# Reading a Nanobody Against Pyrroline-5-Carboxylate Reductase

The target is pyrroline-5-carboxylate reductase from the Terrabacteria group, and the binder is a nanobody, numbered sequentially along its chain.

Target sequence: MTSIAVIGGGKIGEALISGLVASGHDPASITVTNRTPSRREELIEKYGVNGTDDNNRAVAGADIVALCVKPVGVTAMLEEVSDTVDDNDSTTVVSLAAGVTLAQMEESLPAGTPVVRVMPNTPMLVGKGMSAAAPGRYVSDEQMAAVEEMLRAVGEVAVVAESDMDAVTALAGSSPAYYFLVTEALIDAGVQLGLKRDVATKLATTAAEGAGALLGHGEDDPTTLRTNVSSPGGTTVAALRELEESGLRGAFFRAAEKCAQRSAELGK

Starting nanobody, the first parent sequence: EVQLVESGGGQVETGGSLRLSCQASGSSFSEYNYAWFRQRPGKEREFVATIKGDDGSTTYGSSVKGRFTISRDNAKSTVYLQMNSLKPEDTAVYYCYAIAVLRTSWGQGTQVTVSS

The predicted pose of the binder on its target:
């Protein structure tokens, strides 16, 4: 069983642990670190995993080290555990931190260390994540397969080139917020139409969940799904016409471009 | 939240069999994955078996694979652990465990004692 050190017991770290245990990974093969004793104890009790406040103890002998810390802490963390990683037989370092490049991480680690850069997204908190993974130059096919298997515990995985990560951020990293905003706008529109807010909220959030499930089912593409609910001269066509005339597609082009530009600025 | 109550523990001879049950109540049974853990005297809790709620797929700890079988009955909201070819090292408190994303629940445990 692959041994995994999860560095950082925040929401991302817990989601990963929860997904792994739920998928049948042996909790005894997982060690979490967290500075707060009560949080560490909570994770041990909830998931049956090992816990420590010593990053080097967690990293020693691990097959995968998953960094679930904030981006600003990644380099210092890697420098702290670098000697332990060097002493290990074979360890792949996986970062789930936003904006930290393969080069930055490789510079903080022993030469030849396999590093995988991952851009997760917040739906991993409900097991519906989309993780984009970019392997560094020293990652073997076997190591990459193990990382992909780990990430599939919390959703889907796409292997991408690191040069695509800014576009990935625009499309998968930040897009849950786009869907939340659309749902909020629909709720506000329902209230304007005379619905009580609690009713509008239930209607809009349930519709969003169902639409997402239809998209994810994968049998029909979005165009087909949209066409199937759009009878000629009907209410749906009337509403979609207003969205198109308001420049919906252009708004998304500009939003994605701006998101990717900002992602590039934060990475360097 | 889901509440879990184990039953079926007891004393059994080496080579014997025992079936544990875990009754779940509260939230939707099918939204959770279920597992059995055990805690042997003086040891930490260890993983025994899991069964997923969505497709029923199972995973086993290496020390019990081939001897133990986890199953579920959705109509009765019950998870089972069939334990065959029991050994003295299987003596432990067995805990039922329910997990969904970020939500977990442990049962109270049931004692299994395997005499030589």

Every structure and every verdict on binding below is a computed prediction of interface quality, with no experiment behind it.

## 1. Thr50Gln + Leu102Trp

What is the impact of Thr50Gln + Leu102Trp on the predicted binding strength of this binder? Thr50 sits in CDR2 and Leu102 in CDR3. The model finds no dependable placement for the parent sequence on the target, so we can't say what either residue touches.

Predicted binding strength decreases, and the parent sequence stays. The new design has no trustworthy pose either. Perhaps tryptophan's bulk is awkward at 102, but the two changes come together, and neither can be blamed alone.

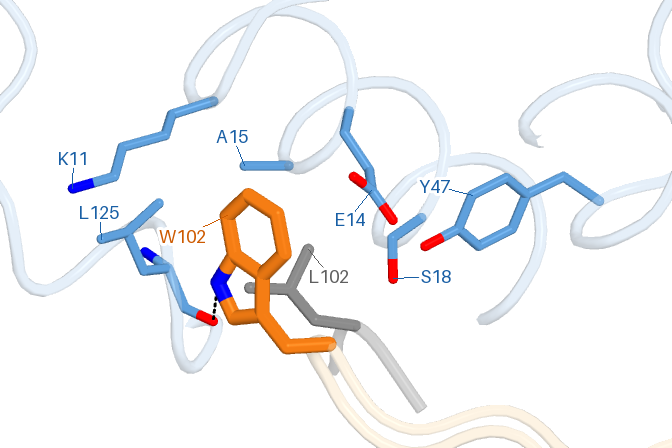
Close-up of Leu102Trp, with the old side chain in gray, the new one in orange and target residues Lys11, Glu14, Ala15, Ser18, Tyr47 and Leu125 in blue. In every panel, a dashed line is a polar contact in that particular model; only those that persist from model to model count as bonds in the text.

## 2. Ile99Asn

Would Ile99Asn be a step backward for this binder? Ile99 is a greasy residue in the middle of CDR3, and asparagine swaps its hydrocarbon side chain for a polar amide. The parent sequence still lacks a reliable pose, so the contacts of Ile99 are unknown.

Yes, predicted binding worsens, and the parent sequence is kept. The new design isn't placed with confidence, so no contact explains the drop. A reasonable inference is that position 99 prefers a nonpolar side chain.

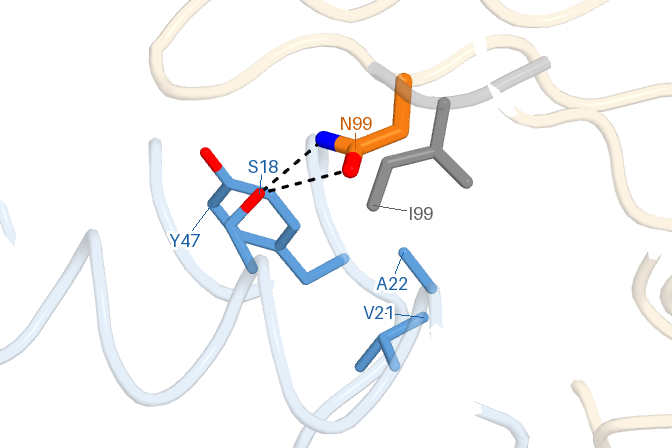
Close-up of Ile99Asn beside target residues Ser18, Val21, Ala22 and Tyr47.

## 3. Thr59Ile

What is your best estimate: does Thr59Ile strengthen, weaken or preserve binding to the target? Thr59 lies at the end of CDR2. The change removes a hydroxyl and adds hydrocarbon. As before, the model offers no firm contacts for the old residue.

It weakens binding, by this computed estimate, and the parent sequence stands. With no dependable pose for the new design, the contacts can't tell us why. Extra greasiness, at least, isn't predicted to help at this position.

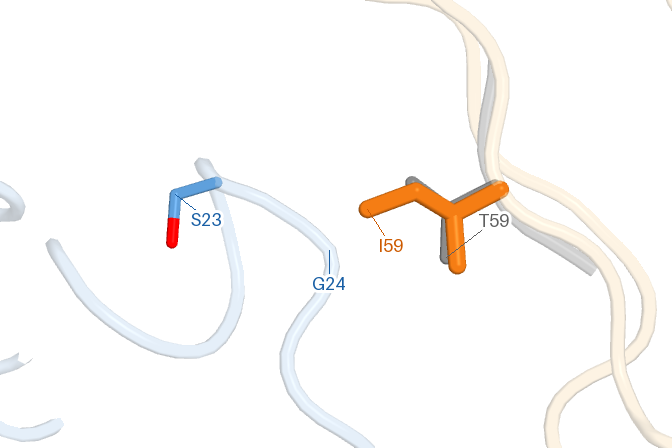
Close-up of Thr59Ile beside target residues Ser23 and Gly24.

## 4. Ile99Phe

How would you classify Ile99Phe: affinity-enhancing, affinity-reducing or neutral toward the target? We are back at CDR3 position 99, this time keeping the side chain nonpolar but making it a flat aromatic ring. What Ile99 touches in the parent sequence is still unresolved.

Affinity-reducing, according to the prediction, so the parent sequence remains. The phenylalanine design gets no convincing pose. Since this side chain is as greasy as the old one, size or shape may matter at 99 as well as polarity.

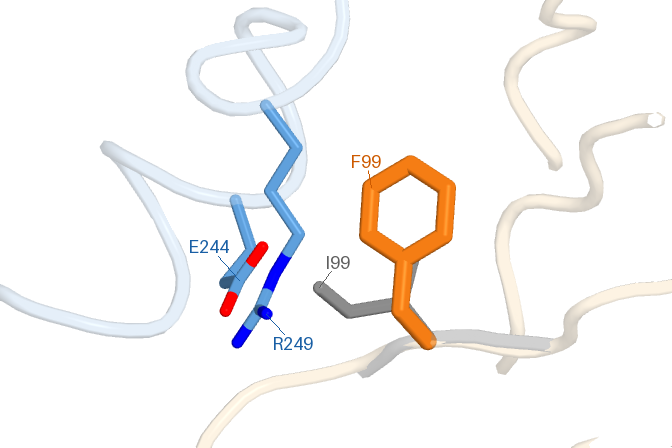
Close-up of Ile99Phe, with the old binder laid onto the new pose and target residues Glu244 and Arg249 drawn.

## 5. Tyr97Ser

Would Tyr97Ser disrupt binding to the target? Tyr97 opens this stretch of CDR3, and serine keeps a hydroxyl while discarding the whole aromatic ring. The model can't yet say with confidence what the tyrosine touches.

Yes, binding is predicted to suffer, and the parent sequence is unchanged. The serine design isn't confidently placed either. The likely loss is the ring and its reach, since a hydroxyl alone doesn't stand in for tyrosine here.

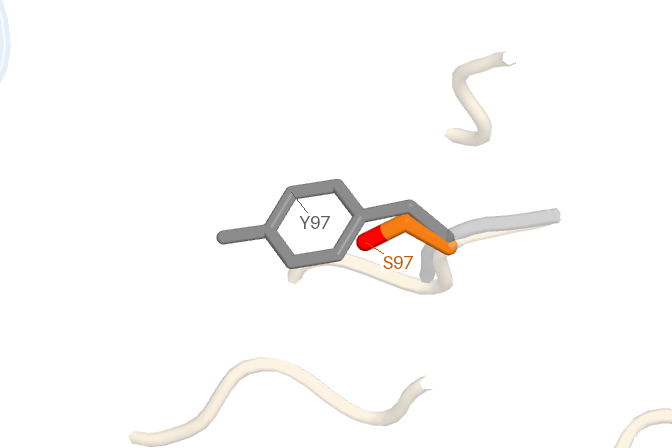
Close-up of Tyr97Ser, with the old binder laid onto the new pose and no target residue close enough to be drawn.

## 6. Asn33Ile

Does Asn33Ile leave binding unchanged? Asn33 is in CDR1, and the change trades a polar amide for a branched hydrocarbon. Its contacts in the parent sequence are, once more, not reliably known.

No, predicted binding goes down, and the parent sequence carries on. The isoleucine design has no settled pose, so the contacts leave the result unexplained. One possibility is that a branched, greasy side chain fits poorly at this spot.

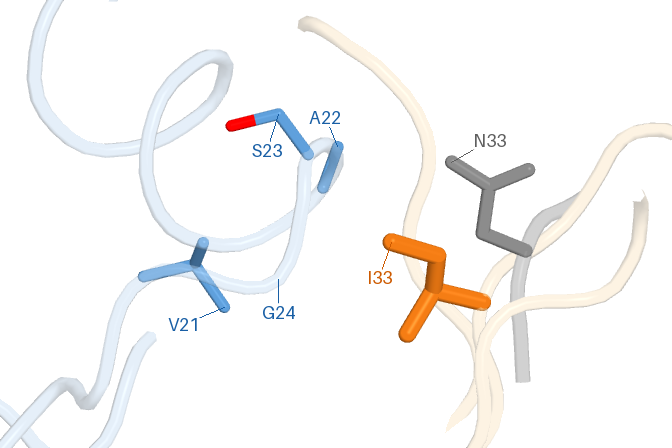
Close-up of Asn33Ile beside target residues Val21, Ala22, Ser23 and Gly24.

## 7. Leu102Met

What is the impact of Leu102Met on predicted binding strength? This is CDR3 position 102 again, now changed by itself. Leucine and methionine are both nonpolar, but methionine is longer, unbranched and more flexible. Leu102 has no dependable contacts to compare.

Predicted binding strength increases, and by a large margin; this design becomes the parent sequence. It also has a pose we can read. Met102 nestles against the target's Glu14, Ala15 and Leu125, while its backbone hydrogen-bonds to Ser18. Methionine's flexibility may let it settle against this helical surface.

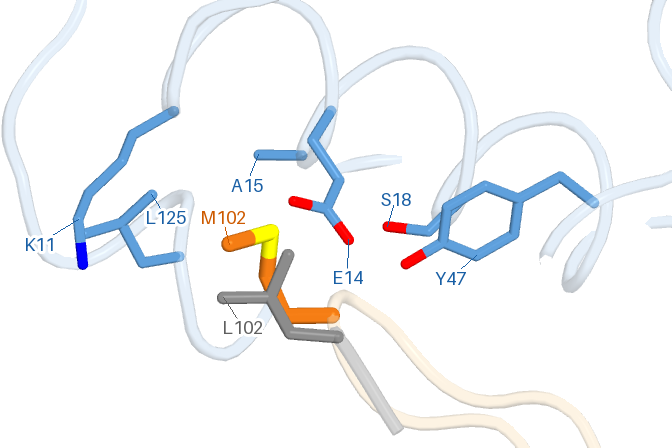
Close-up of Leu102Met beside target residues Lys11, Glu14, Ala15, Ser18, Tyr47 and Leu125.

## 8. Ile99Tyr + Thr104Val

Would Ile99Tyr + Thr104Val be a step backward? Now we can see what is at stake. In the parent sequence, Ile99 rests on the target's Ser18, Val21, Ala22 and Tyr47, and Thr104, near the end of CDR3, lies against Lys46 and Tyr47.

Yes, predicted binding worsens severely, and the parent sequence is retained. The confident pose disappears, taking both sets of contacts with it. Tyrosine may be too large for the space isoleucine fills, but the pair was tried together, so the share owed to Thr104Val is unknown.

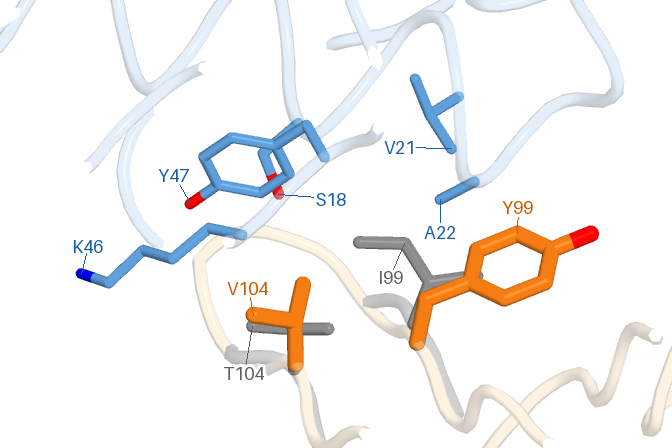
Close-up of Ile99Tyr and Thr104Val beside target residues Ser18, Val21, Ala22, Lys46 and Tyr47.

## 9. Thr104Ala

What is your best estimate for Thr104Ala: stronger, weaker or preserved binding? Thr104 touches the target's Lys46 and Tyr47. Alanine is smaller and lacks the hydroxyl, so what remains is a single methyl group.

It strengthens binding, by this predicted estimate, and the design becomes the new parent sequence. Ala104 still meets Lys46 and Tyr47, although the binder's framework residue Phe47 loses its contact with the target's Pro27. The contact list alone doesn't explain the gain; perhaps a small, nonpolar side chain simply sits more comfortably here.

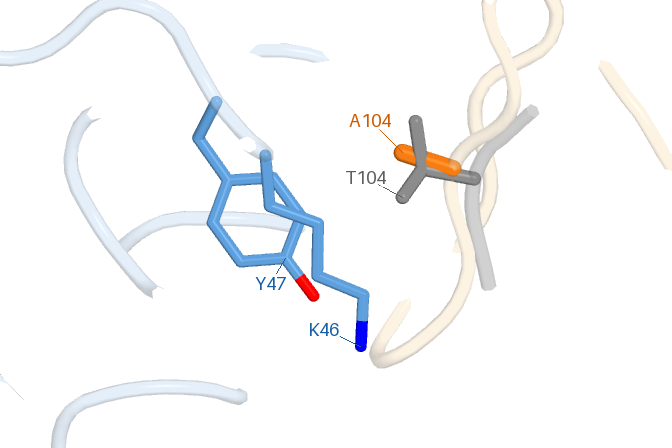
Close-up of Thr104Ala beside target residues Lys46 and Tyr47.

## 10. Asn33His

How would you classify Asn33His: affinity-enhancing, affinity-reducing or neutral? In the parent sequence, the side chain of Asn33 hydrogen-bonds to the backbone of the target's Ala22. Histidine is larger, and still polar.

Neutral, or close to it, in the prediction, so the parent sequence is kept. His33 gives up the hydrogen bond and lies against Ala22 instead. The likely reading is a trade, with the packing of a bigger side chain roughly making up for the lost bond.

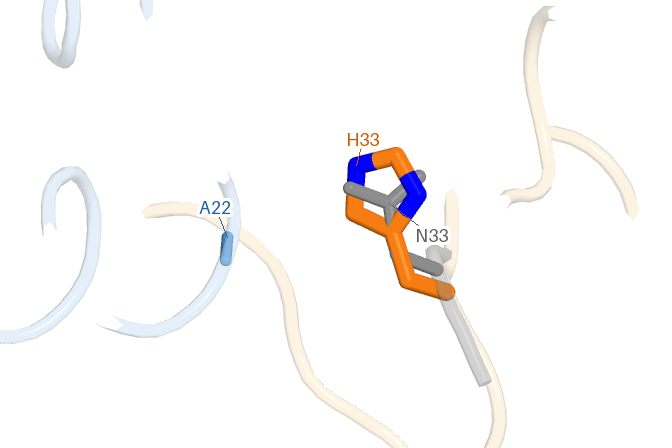
Close-up of Asn33His beside target residue Ala22.

## 11. Tyr97Glu

Would Tyr97Glu disrupt binding? The side chain of Tyr97 hydrogen-bonds to the backbone of the target's Lys46. Glutamate brings a negative charge close to a positively charged lysine, which might sound attractive.

Yes, binding is predicted to be disrupted, and the parent sequence holds. Glu97 makes only glancing contact with Lys46. Elsewhere the binder's Asn33, Phe47 and Thr50 gain packing on the target's Ala22, Pro27 and Gly24, yet this doesn't rescue the design. Presumably the possible charge attraction doesn't repay the loss of the aromatic ring and its hydrogen bond.

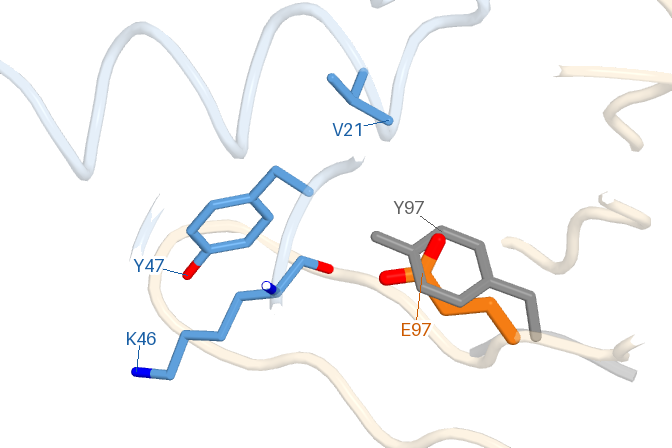
Close-up of Tyr97Glu beside target residues Val21, Lys46 and Tyr47.

## 12. Tyr97Trp

Does Tyr97Trp leave binding unchanged? Here the aromatic character is kept and the side chain grows. The contact to watch is the same one, from the Tyr97 side chain to the backbone of the target's Lys46.

No, predicted binding goes down, and the parent sequence stays in place. The surprise is that Trp97 keeps the hydrogen bond to Lys46 and adds packing on Val21 and Tyr47. On contacts alone it should look better, so they don't explain the result. Tryptophan's extra bulk may carry a cost that the contacts don't show.

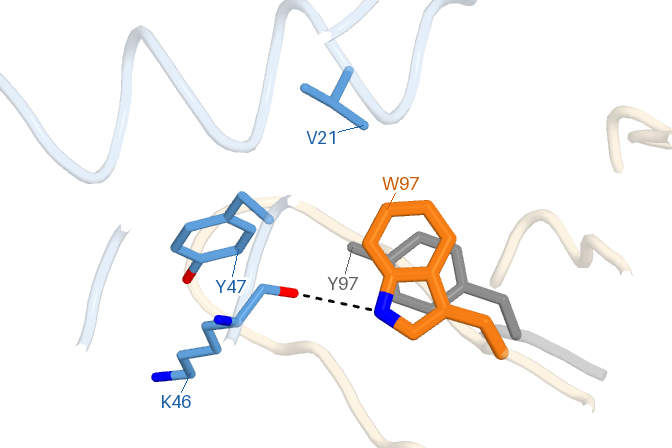
Close-up of Tyr97Trp beside target residues Val21, Lys46 and Tyr47.

## 13. Asn33Leu

What is the impact of Asn33Leu on predicted binding strength? Asn33 holds the backbone of the target's Ala22 through its side chain, and leucine can't form such a bond.

Predicted binding strength is essentially unaffected, and the parent sequence goes forward as it was. Leu33 packs against Ala22 instead. As with histidine at this position, packing probably offsets the missing hydrogen bond.

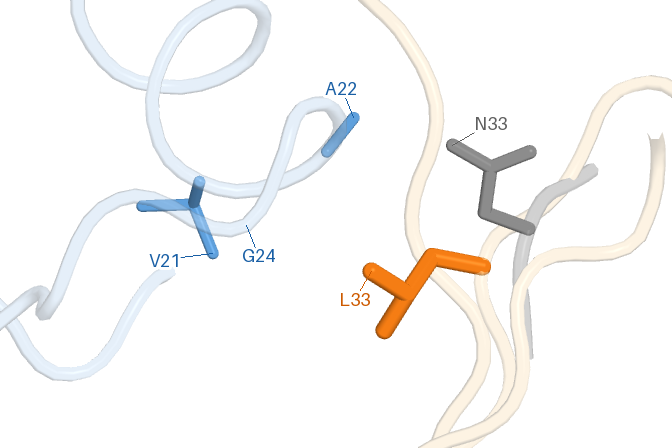
Close-up of Asn33Leu beside target residues Val21, Ala22 and Gly24.

## 14. Thr50Pro + Val101Ile

Would Thr50Pro + Val101Ile be a step backward? Thr50, in CDR2, has no lasting contact with the target. Val101, in CDR3, packs against the target's Ala15, Leu125, Val126 and Gly127.

No, a step forward, by prediction, and this design becomes the parent sequence. Pro50 still has no steady contact, and Ile101 touches the same four residues as valine did. Isoleucine's slightly larger nonpolar side chain may fill that surface better, but the changes were made together, so the gain can't be assigned to either.

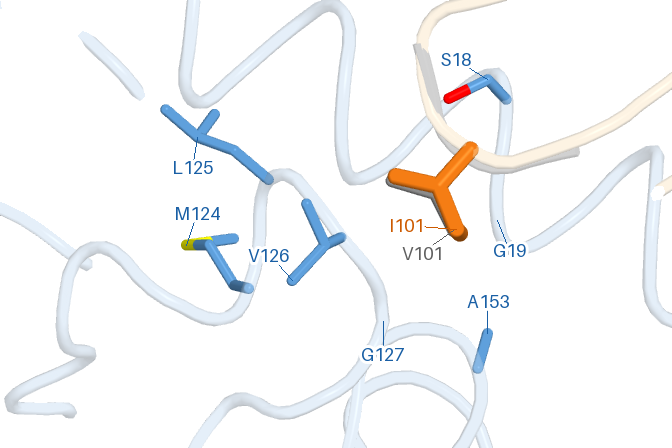
Close-up of Val101Ile beside target residues Ser18, Gly19, Met124, Leu125, Val126, Gly127 and Ala153.

## 15. Asn33Ser + Ile99Val

What is your best estimate for Asn33Ser + Ile99Val: stronger, weaker or preserved? Both changes shorten a side chain while keeping its character. Asn33 hydrogen-bonds to the backbone of Ala22, and Ile99 packs on the target's Ser18, Val21, Ala22 and Tyr47.

It weakens binding, by this computed estimate, and the parent sequence remains. Ser33 keeps the bond and also packs on Ala22, while Val99 touches the same four residues as before. The contacts therefore don't account for the loss. Smaller side chains may fill the surface less well, though the pair can't be separated.

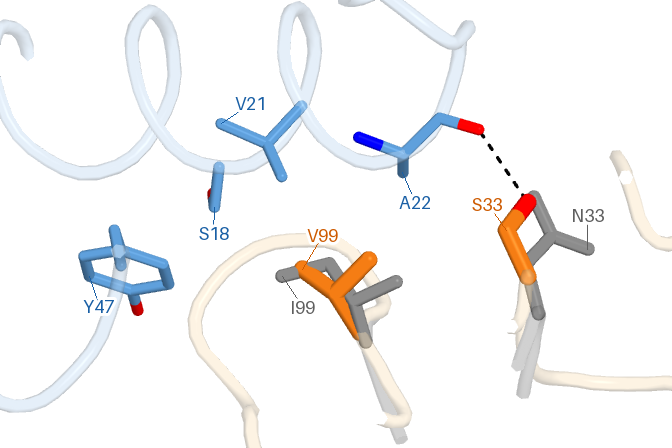
Close-up of Ile99Val and Asn33Ser beside target residues Ser18, Val21, Ala22 and Tyr47.

## The best design

The best prediction overall is the design carrying Leu102Met, Thr104Ala, Thr50Pro and Val101Ile, ranked far above the starting nanobody.

Final sequence: EVQLVESGGGQVETGGSLRLSCQASGSSFSEYNYAWFRQRPGKEREFVAPIKGDDGSTTYGSSVKGRFTISRDNAKSTVYLQMNSLKPEDTAVYYCYAIAIMRASWGQGTQVTVSS

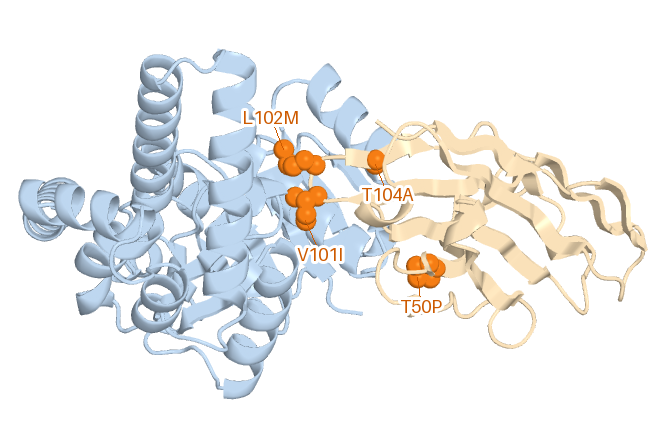
The whole final complex, with the target in pale blue, the binder in pale orange and the side chains that differ from the start as orange spheres.

## What this target wants from a binder

The predictions favor a CDR3 that lays mostly nonpolar side chains across the target's helices. Position 99 does best with isoleucine, over Ser18, Val21, Ala22 and Tyr47: asparagine and phenylalanine each do worse, while tyrosine and valine were tried only alongside other changes, in designs that also fell. Position 102 favors flexible methionine near Glu14, Ala15 and Leu125. Position 101 suits a branched nonpolar residue, with isoleucine over valine only a tentative preference.

Keep tyrosine at 97, where its side chain bonds to the backbone of Lys46; serine, glutamate and tryptophan are all predicted to be worse. At 104, small alanine is favored beside Lys46 and Tyr47. Position 33 is more forgiving: asparagine, histidine and leucine come out about even, though isoleucine did worse in the starting sequence.

What should be avoided? Polarity or aromatic bulk at 99, and the loss of tyrosine at 97. Be careful, too, about judging by contacts alone, since Tyr97Trp gains contacts and is still predicted to bind less well.